The target is a TLDc domain-containing protein from Bdelloidea: MTIIKSAKKFIFGGCTSVSWSLDCGPKKDTQVFLFTLTNPHNIPPTKYPINPAKTLNAVYHFYAHGPNFGDNADIYVTTNSNKTDQFPRSFTKFPISYMDTTGQGDKTFTGERDFTTCDIEVFKLAN

The starting binder is a nanobody, numbered sequentially along its chain: QVQLQESGGGLVQAGGSLRLSCAASGRSSFIIRMAWFRQTPGKEREFVAAINTYTDYTLYADSVKGRLTISRGNAKNTVSLQMNVLKPDDTAVYYCAAETMRTPEEYDYWGQGTQVTVSS

Modelled complex:
């Protein structure tokens, strides 16, 4: 499970059954979902399930950071996404592989397409 | 494993316009940012503009705001720099650079550069 806190203090993330690896590329997951705990829209905590037709590219693994969600970056975050430079290093194109059940589109998680994080925590799930 | 090729440089009079283009090839599908830098002889490279190729988010150096516009081109992993109201101080070699998801935070790939010369 990945929990992300944005610089504006919104809390969201993703929960995957696939263990994170340094083996780059897409990973299939039929049980993965994204979630919001706090959000800019005053919407209660919500899960956003994987689209059953798009499970083959549910999660991406890259060398320099842990997993990202979706084929074309429903959520993209980096380990250095909390730097205070002028260019936001994290972004979202949600919804792509995941289902948008609230209708907020790419504003769902932070209210913005591009964002800066202040904390990222990755938890290994027990089998 | 990413190759960048700039084009569109040349000689232009002050107040004129020029459009630079940069195309990425090789393993370009992981590119998240493309940027333009410029350099005059004997000086360090200077940041000009950058774009997130997924979201179109842009950042400009203060010295070029309102005159230069970075945008995505028609082809995937192609960017353009529209340069308007050019000044002699804009004379430099312009380099395209790319940041990938594999090594975020750094521009790991650079083109060979294209010369822009602005005459008074």

All structures and binding outcomes here are computed, with no experiment behind them.

Q: Binder Ser29 has no steady target contact, while Ile32 rests on target Tyr76 and Phe91. Is S29R with I32Y a neutral change for binding?

A: Yes, it is predicted to be about neutral, so the starting sequence remains the working design. Arg29 only grazes target Tyr60, and Tyr32 meets the same two rings as the isoleucine.

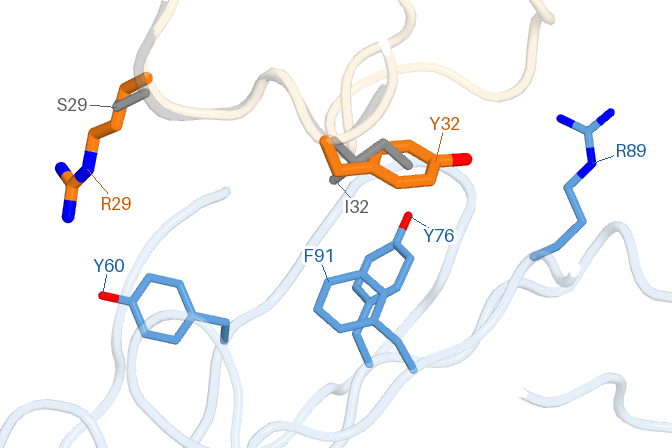
S29R and I32Y beside target Tyr60, Tyr76, Arg89 and Phe91, with old side chains gray, new ones orange and target residues blue. These views use one predicted model apiece and draw its polar contacts as dashes; the text counts only contacts that most of the models share.

Q: Binder Glu99 forms a salt bridge with target Arg89, and Thr103 has no steady partner. Where does E99Y with T103I belong: stronger binder, weaker binder or no change?

A: A far weaker binder, by prediction. No reliable pose emerges. Losing the salt bridge is a plausible cause, though neither mutation is tested alone.

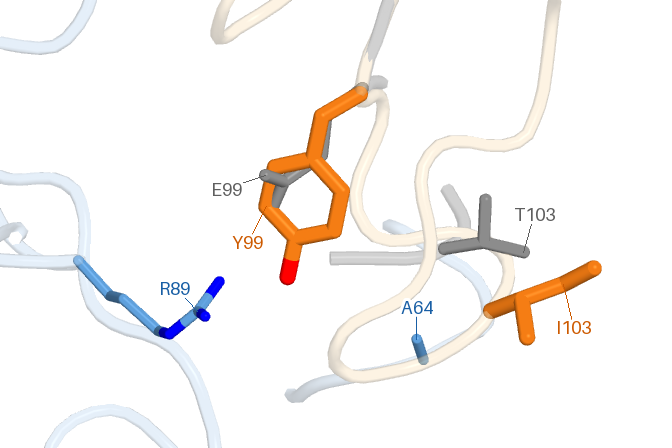
E99Y and T103I overlaid on the earlier pose, near target Ala64 and Arg89.

Q: Binder Arg33 lies against target Phe87 and Arg89, and Glu105 against target Asn80 and Arg89. Do R33I and E105G bring stronger binding?

A: Yes, stronger binding is predicted, and this becomes the working design. Ile33 keeps both contacts, probably relieving repulsion between the two arginines. Gly105 makes a backbone hydrogen bond to target Asn82, and neighboring Pro104 gains one to target Asn80.

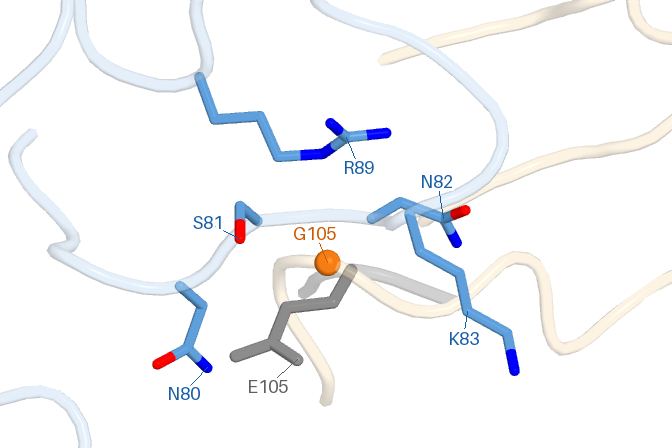
E105G beside target Asn80, Ser81, Asn82 and Arg89.

Q: Binder Tyr57 touches target Phe87, Pro88 and Asp114, and Gly105 bonds to target Asn82. If we make Y57R and G105E, do we lose affinity?

A: Yes, predicted affinity falls sharply. Arg57 forms salt bridges with target Glu112 and Asp114 but leaves Pro88. The binder shifts, and its Glu105 finds no steady contact. The new charge pairs apparently cannot make up for the disturbed fit.

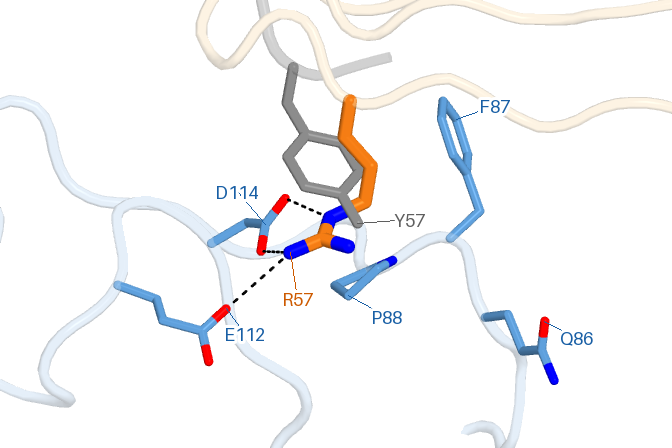
Y57R beside target Gln86, Phe87, Pro88, Glu112 and Asp114.

Q: Binder Arg102 has no steady target contact. What happens when R102L accompanies Y57R, which replaces the ring lying on target Phe87, Pro88 and Asp114?

A: Modelled binding deteriorates greatly. Leu102 reaches target Phe62 and Arg57 again forms its salt bridges, but contacts elsewhere with target Asp85 and Gln86 are lost. Shared by two poor variants, Y57R is the likelier culprit.

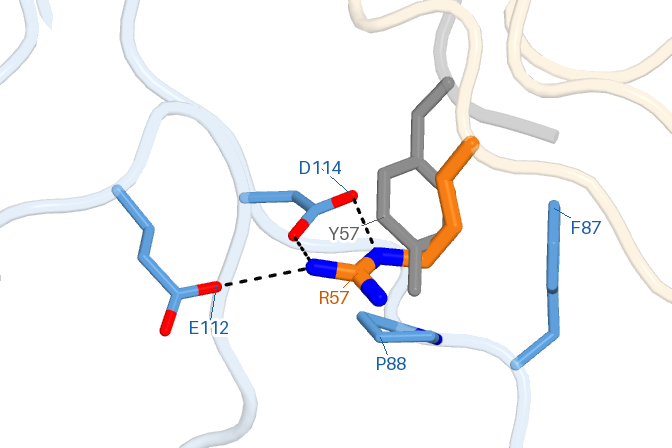
Y57R near target Phe87, Pro88, Glu112 and Asp114.

Q: Binder Met101 sits on target Phe62 and Tyr76, and Tyr57 on the target's Phe87 patch. Does the variant with Y57F and M101Y gain or lose affinity?

A: It gains predicted affinity and becomes the working design. Both new rings keep the old partners, and binder Pro104 picks up target Ala64. Such similar contacts do not clearly explain the gain.

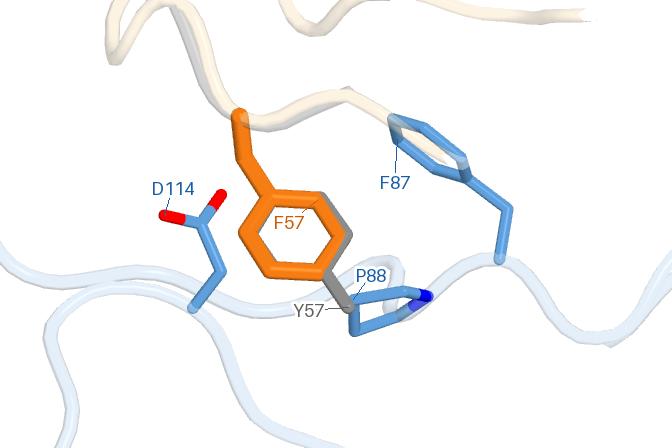
Y57F beside target Phe87, Pro88 and Asp114.

Q: Binder Tyr54 touches target Asn72 and Phe91 and has a backbone hydrogen bond to Lys93, as Gly105 does to target Asn82. Is Y54F with G105R neutral?

A: No, it is predicted to be very detrimental. Phe54 keeps its packing, but both hydrogen bonds disappear and Arg105 merely brushes target Asn80. A long side chain may fit this part of the binder's loop poorly.

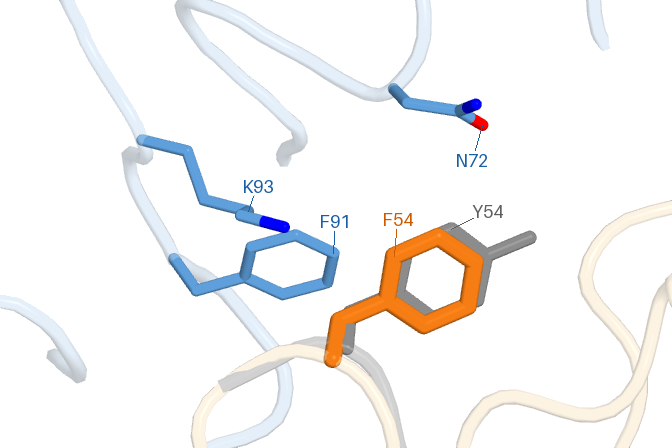
Y54F beside target Asn72, Phe91 and Lys93.

Q: Binder Ile33 contacts target Phe87 and Arg89, and Gly105 holds target Asn82. Do I33V and G105N give a stronger binder, a weaker one or no change?

A: A far weaker one in the prediction. The shorter Val33 no longer reaches target Arg89. Asn105 finds target Thr79 and Ser81, but the backbone bonds to target Asn80 and Asn82 vanish. Either loss could matter.

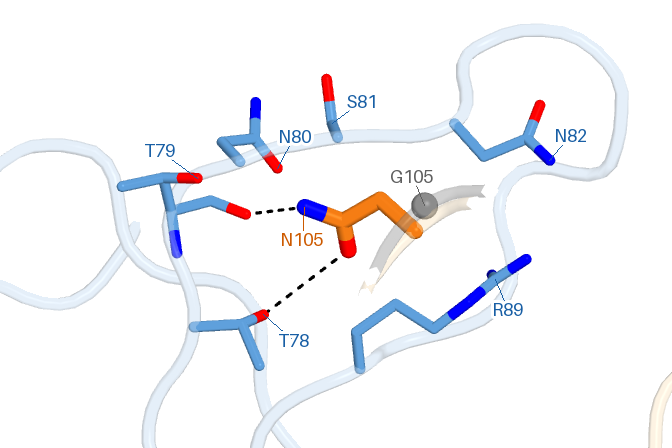
G105N beside target Thr78 through Asn82 and Arg89.

Q: Binder Tyr101 rests on target Phe62 and Tyr76, and Ile33 on target Phe87 and Arg89. Do I33L and Y101R strengthen binding?

A: No, predicted binding roughly matches the working design, which stays. Leu33 keeps both partners. Arg101 leaves target Tyr76 but hydrogen-bonds to target His65 and Asn72, perhaps an even trade.

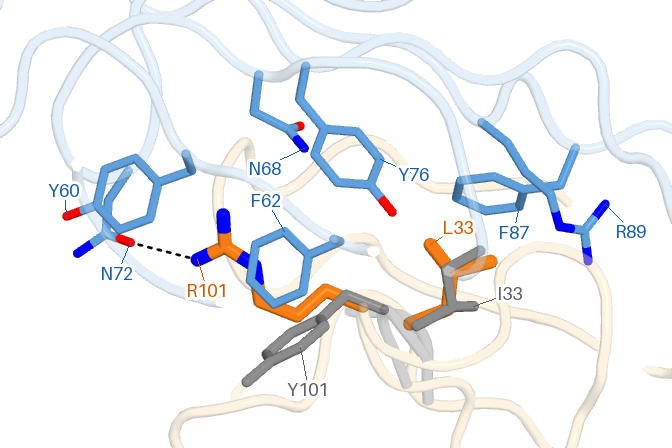
I33L and Y101R near target Phe62, Asn72, Tyr76, Phe87 and Arg89.

Q: Binder Asn52 touches target Phe87 and hydrogen-bonds to Asp114, while Gly105 bonds to target Asn82. If we make N52F and G105M, do we lose affinity?

A: Yes, expected affinity falls steeply, with no dependable pose. Phenylalanine cannot replace asparagine's side-chain hydrogen bond, and added bulk may crowd either site.

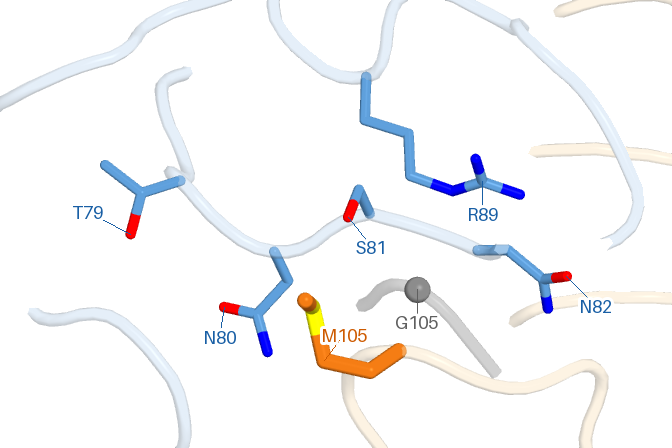
G105M overlaid on the earlier pose, near target Thr79 through Asn82 and Arg89.

Q: Binder Ile32 now only skims target Tyr76 and Phe91, while Tyr101 lies on target Phe62 and Tyr76. What happens with I32T and Y101D?

A: Computed binding stays about level, and neither mutation is kept. Thr32 grazes target Tyr76, and Asp101 still meets both rings, suggesting that position 101 need not be aromatic.

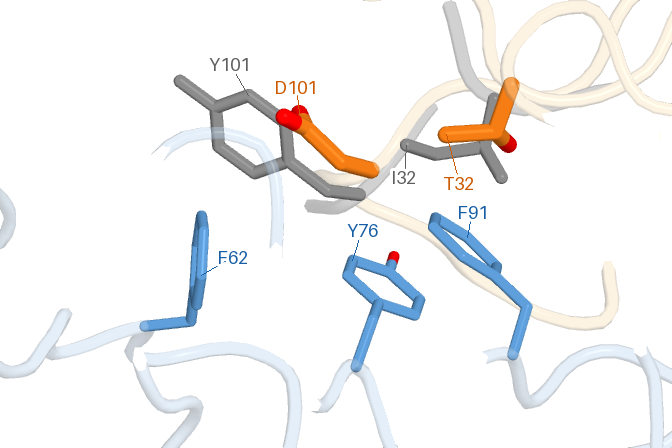
I32T and Y101D beside target Phe62, Tyr76 and Phe91.

Q: Binder Phe57 covers target Phe87, Pro88 and Asp114, and Tyr101 meets target Phe62 and Tyr76. Does F57G with Y101M gain or lose affinity?

A: It loses a great deal of predicted affinity and has no trustworthy pose. Since earlier working designs accommodate Met101, stripping the side chain from position 57 is the likelier cause.

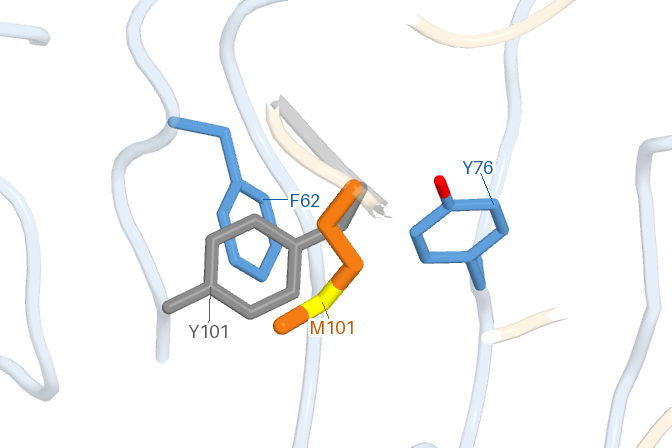
Y101M overlaid on the earlier pose, beside target Phe62 and Tyr76.

Q: Binder Asn52 engages target Phe87 and Asp114, and Tyr101 target Phe62 and Tyr76. Is N52V with Y101T neutral?

A: No, it is highly detrimental in the model, leaving the pose uncertain. Position 101 accepts varied side chains, so suspicion falls on losing the hydrogen bond from Asn52 to target Asp114.

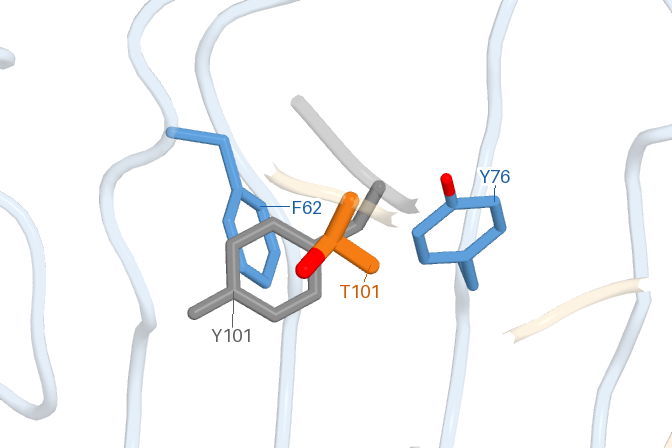
Y101T overlaid on the earlier pose, beside target Phe62 and Tyr76.

Q: Binder Pro104 nestles against target Ala64, His65, Thr78 and Asn80, and Phe57 against target Phe87, Pro88 and Asp114. Is F57M with P104H stronger, weaker or unchanged?

A: Far weaker, by prediction. His104 retains only target Ala64, Met57 loses target Asp114, and binder Tyr54 drops its bond to target Lys93. Proline's compact, rigid ring may help shape the loop, though either mutation could be responsible.

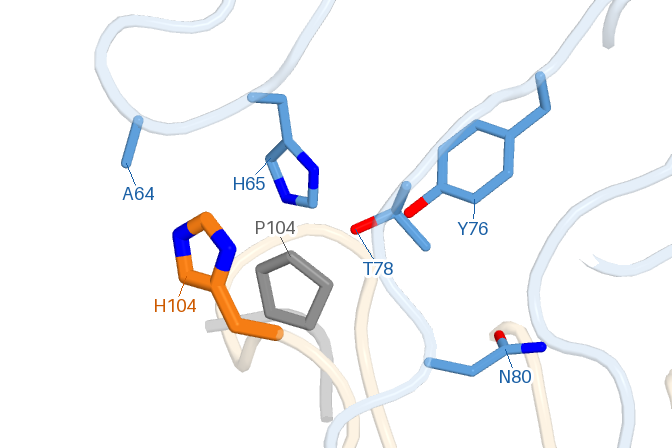
P104H near target Ala64, His65, Tyr76, Thr78 and Asn80.

Q: Binder Ile51 scarcely reaches target Phe87, while Phe57 sits on that ring and on target Pro88 and Asp114. Do I51M and F57Y bring stronger binding?

A: No, modelled binding is about the same, and the working design stands. Contacts are unchanged, suggesting that either aromatic ring serves at position 57.

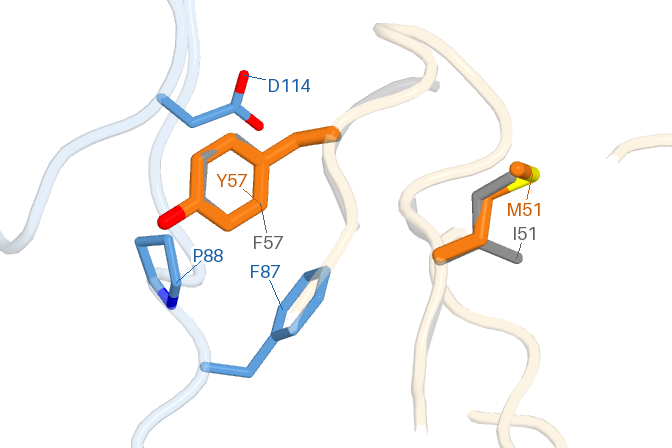
I51M and F57Y beside target Phe87, Pro88 and Asp114.

Q: Binder Ile32 lightly touches target Tyr76 and Phe91, and Tyr101 rests on target Phe62 and Tyr76. If we make I32Y and Y101M, do we lose affinity?

A: No, we gain predicted affinity, and both mutations are kept. Tyr32 presses against target Tyr76, Arg89 and Phe91 and hydrogen-bonds to the Arg89 backbone. Met101 adds target Phe91 and a backbone bond to Tyr76. The first variant carries the same pair without benefit, so the gain may depend on its surroundings, such as binder Ile33.

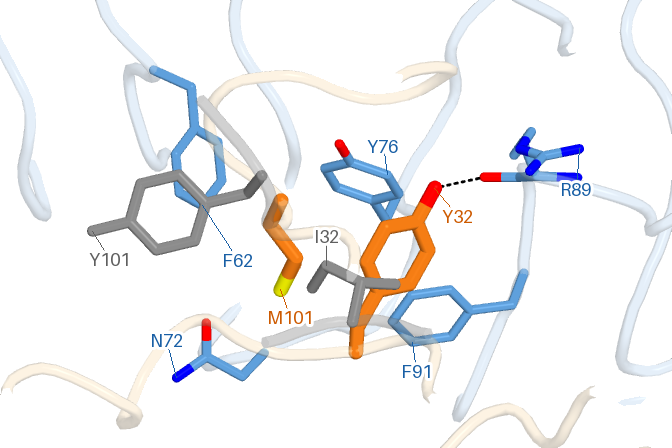
I32Y and Y101M near target Phe62, Asn72, Tyr76, Arg89 and Phe91.

Q: Binder Ile33 contacts target Phe87 and Arg89, while Tyr107 touches target Asn82 and hydrogen-bonds to Asp85 and Arg89. What happens with I33G and Y107L?

A: Predicted binding deteriorates severely, and no convincing pose remains. Glycine offers no side chain for packing and leucine no hydroxyl for bonding, so both may loosen the hold around target Arg89.

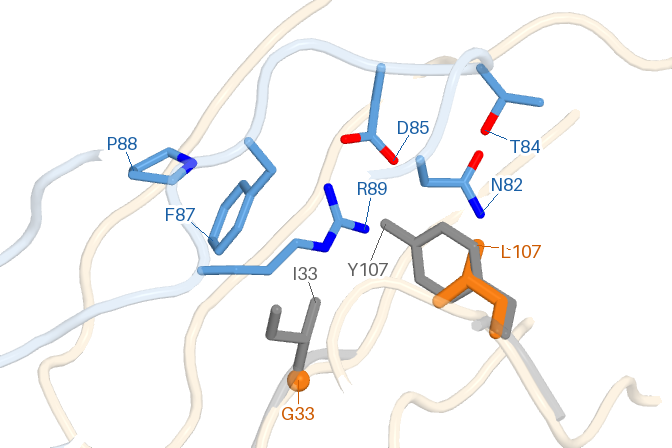
I33G and Y107L overlaid on the earlier pose, near target Asn82, Asp85, Phe87 and Arg89.

The best design carries I32Y, R33I, Y57F and E105G and is predicted to bind far better than the start: QVQLQESGGGLVQAGGSLRLSCAASGRSSFIYIMAWFRQTPGKEREFVAAINTYTDFTLYADSVKGRLTISRGNAKNTVSLQMNVLKPDDTAVYYCAAETMRTPGEYDYWGQGTQVTVSS

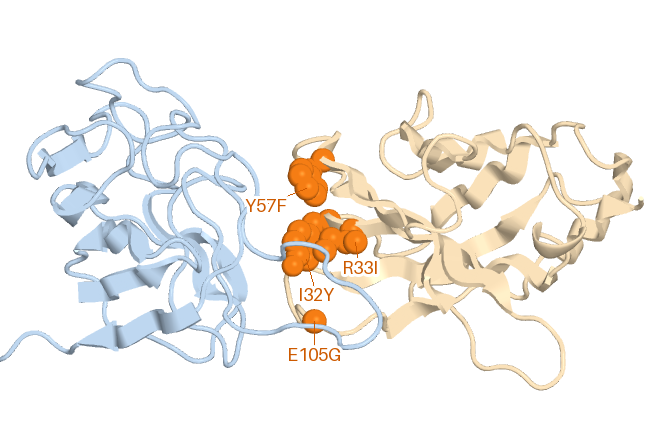
The final complex, with the target pale blue, the binder pale orange and side chains that differ from the start as orange spheres.

The predictions favor a binder that covers the target's aromatic residues and secures that packing with polar bonds. Around target Phe87, this means isoleucine or leucine at binder position 33, an aromatic ring at 57, and Asn52 bonding to target Asp114. Target Arg89 is held by binder Glu99, Tyr107 and Tyr32, the last also covering target Tyr76 and Phe91. Binder Tyr54 adds packing on that phenylalanine, while position 101 is tolerant, with methionine fitting well alongside Tyr32. Binder Pro104 and Gly105 supply backbone bonds to target Asn80 and Asn82.

The predictions disfavor arginine or glycine at 57, hydrophobic replacements at 52, a small or positive residue at 33, added side chains at 105, and the tested replacements of Glu99, Pro104 and Tyr107. Because every variant pairs two mutations, these preferences for individual positions remain inferences.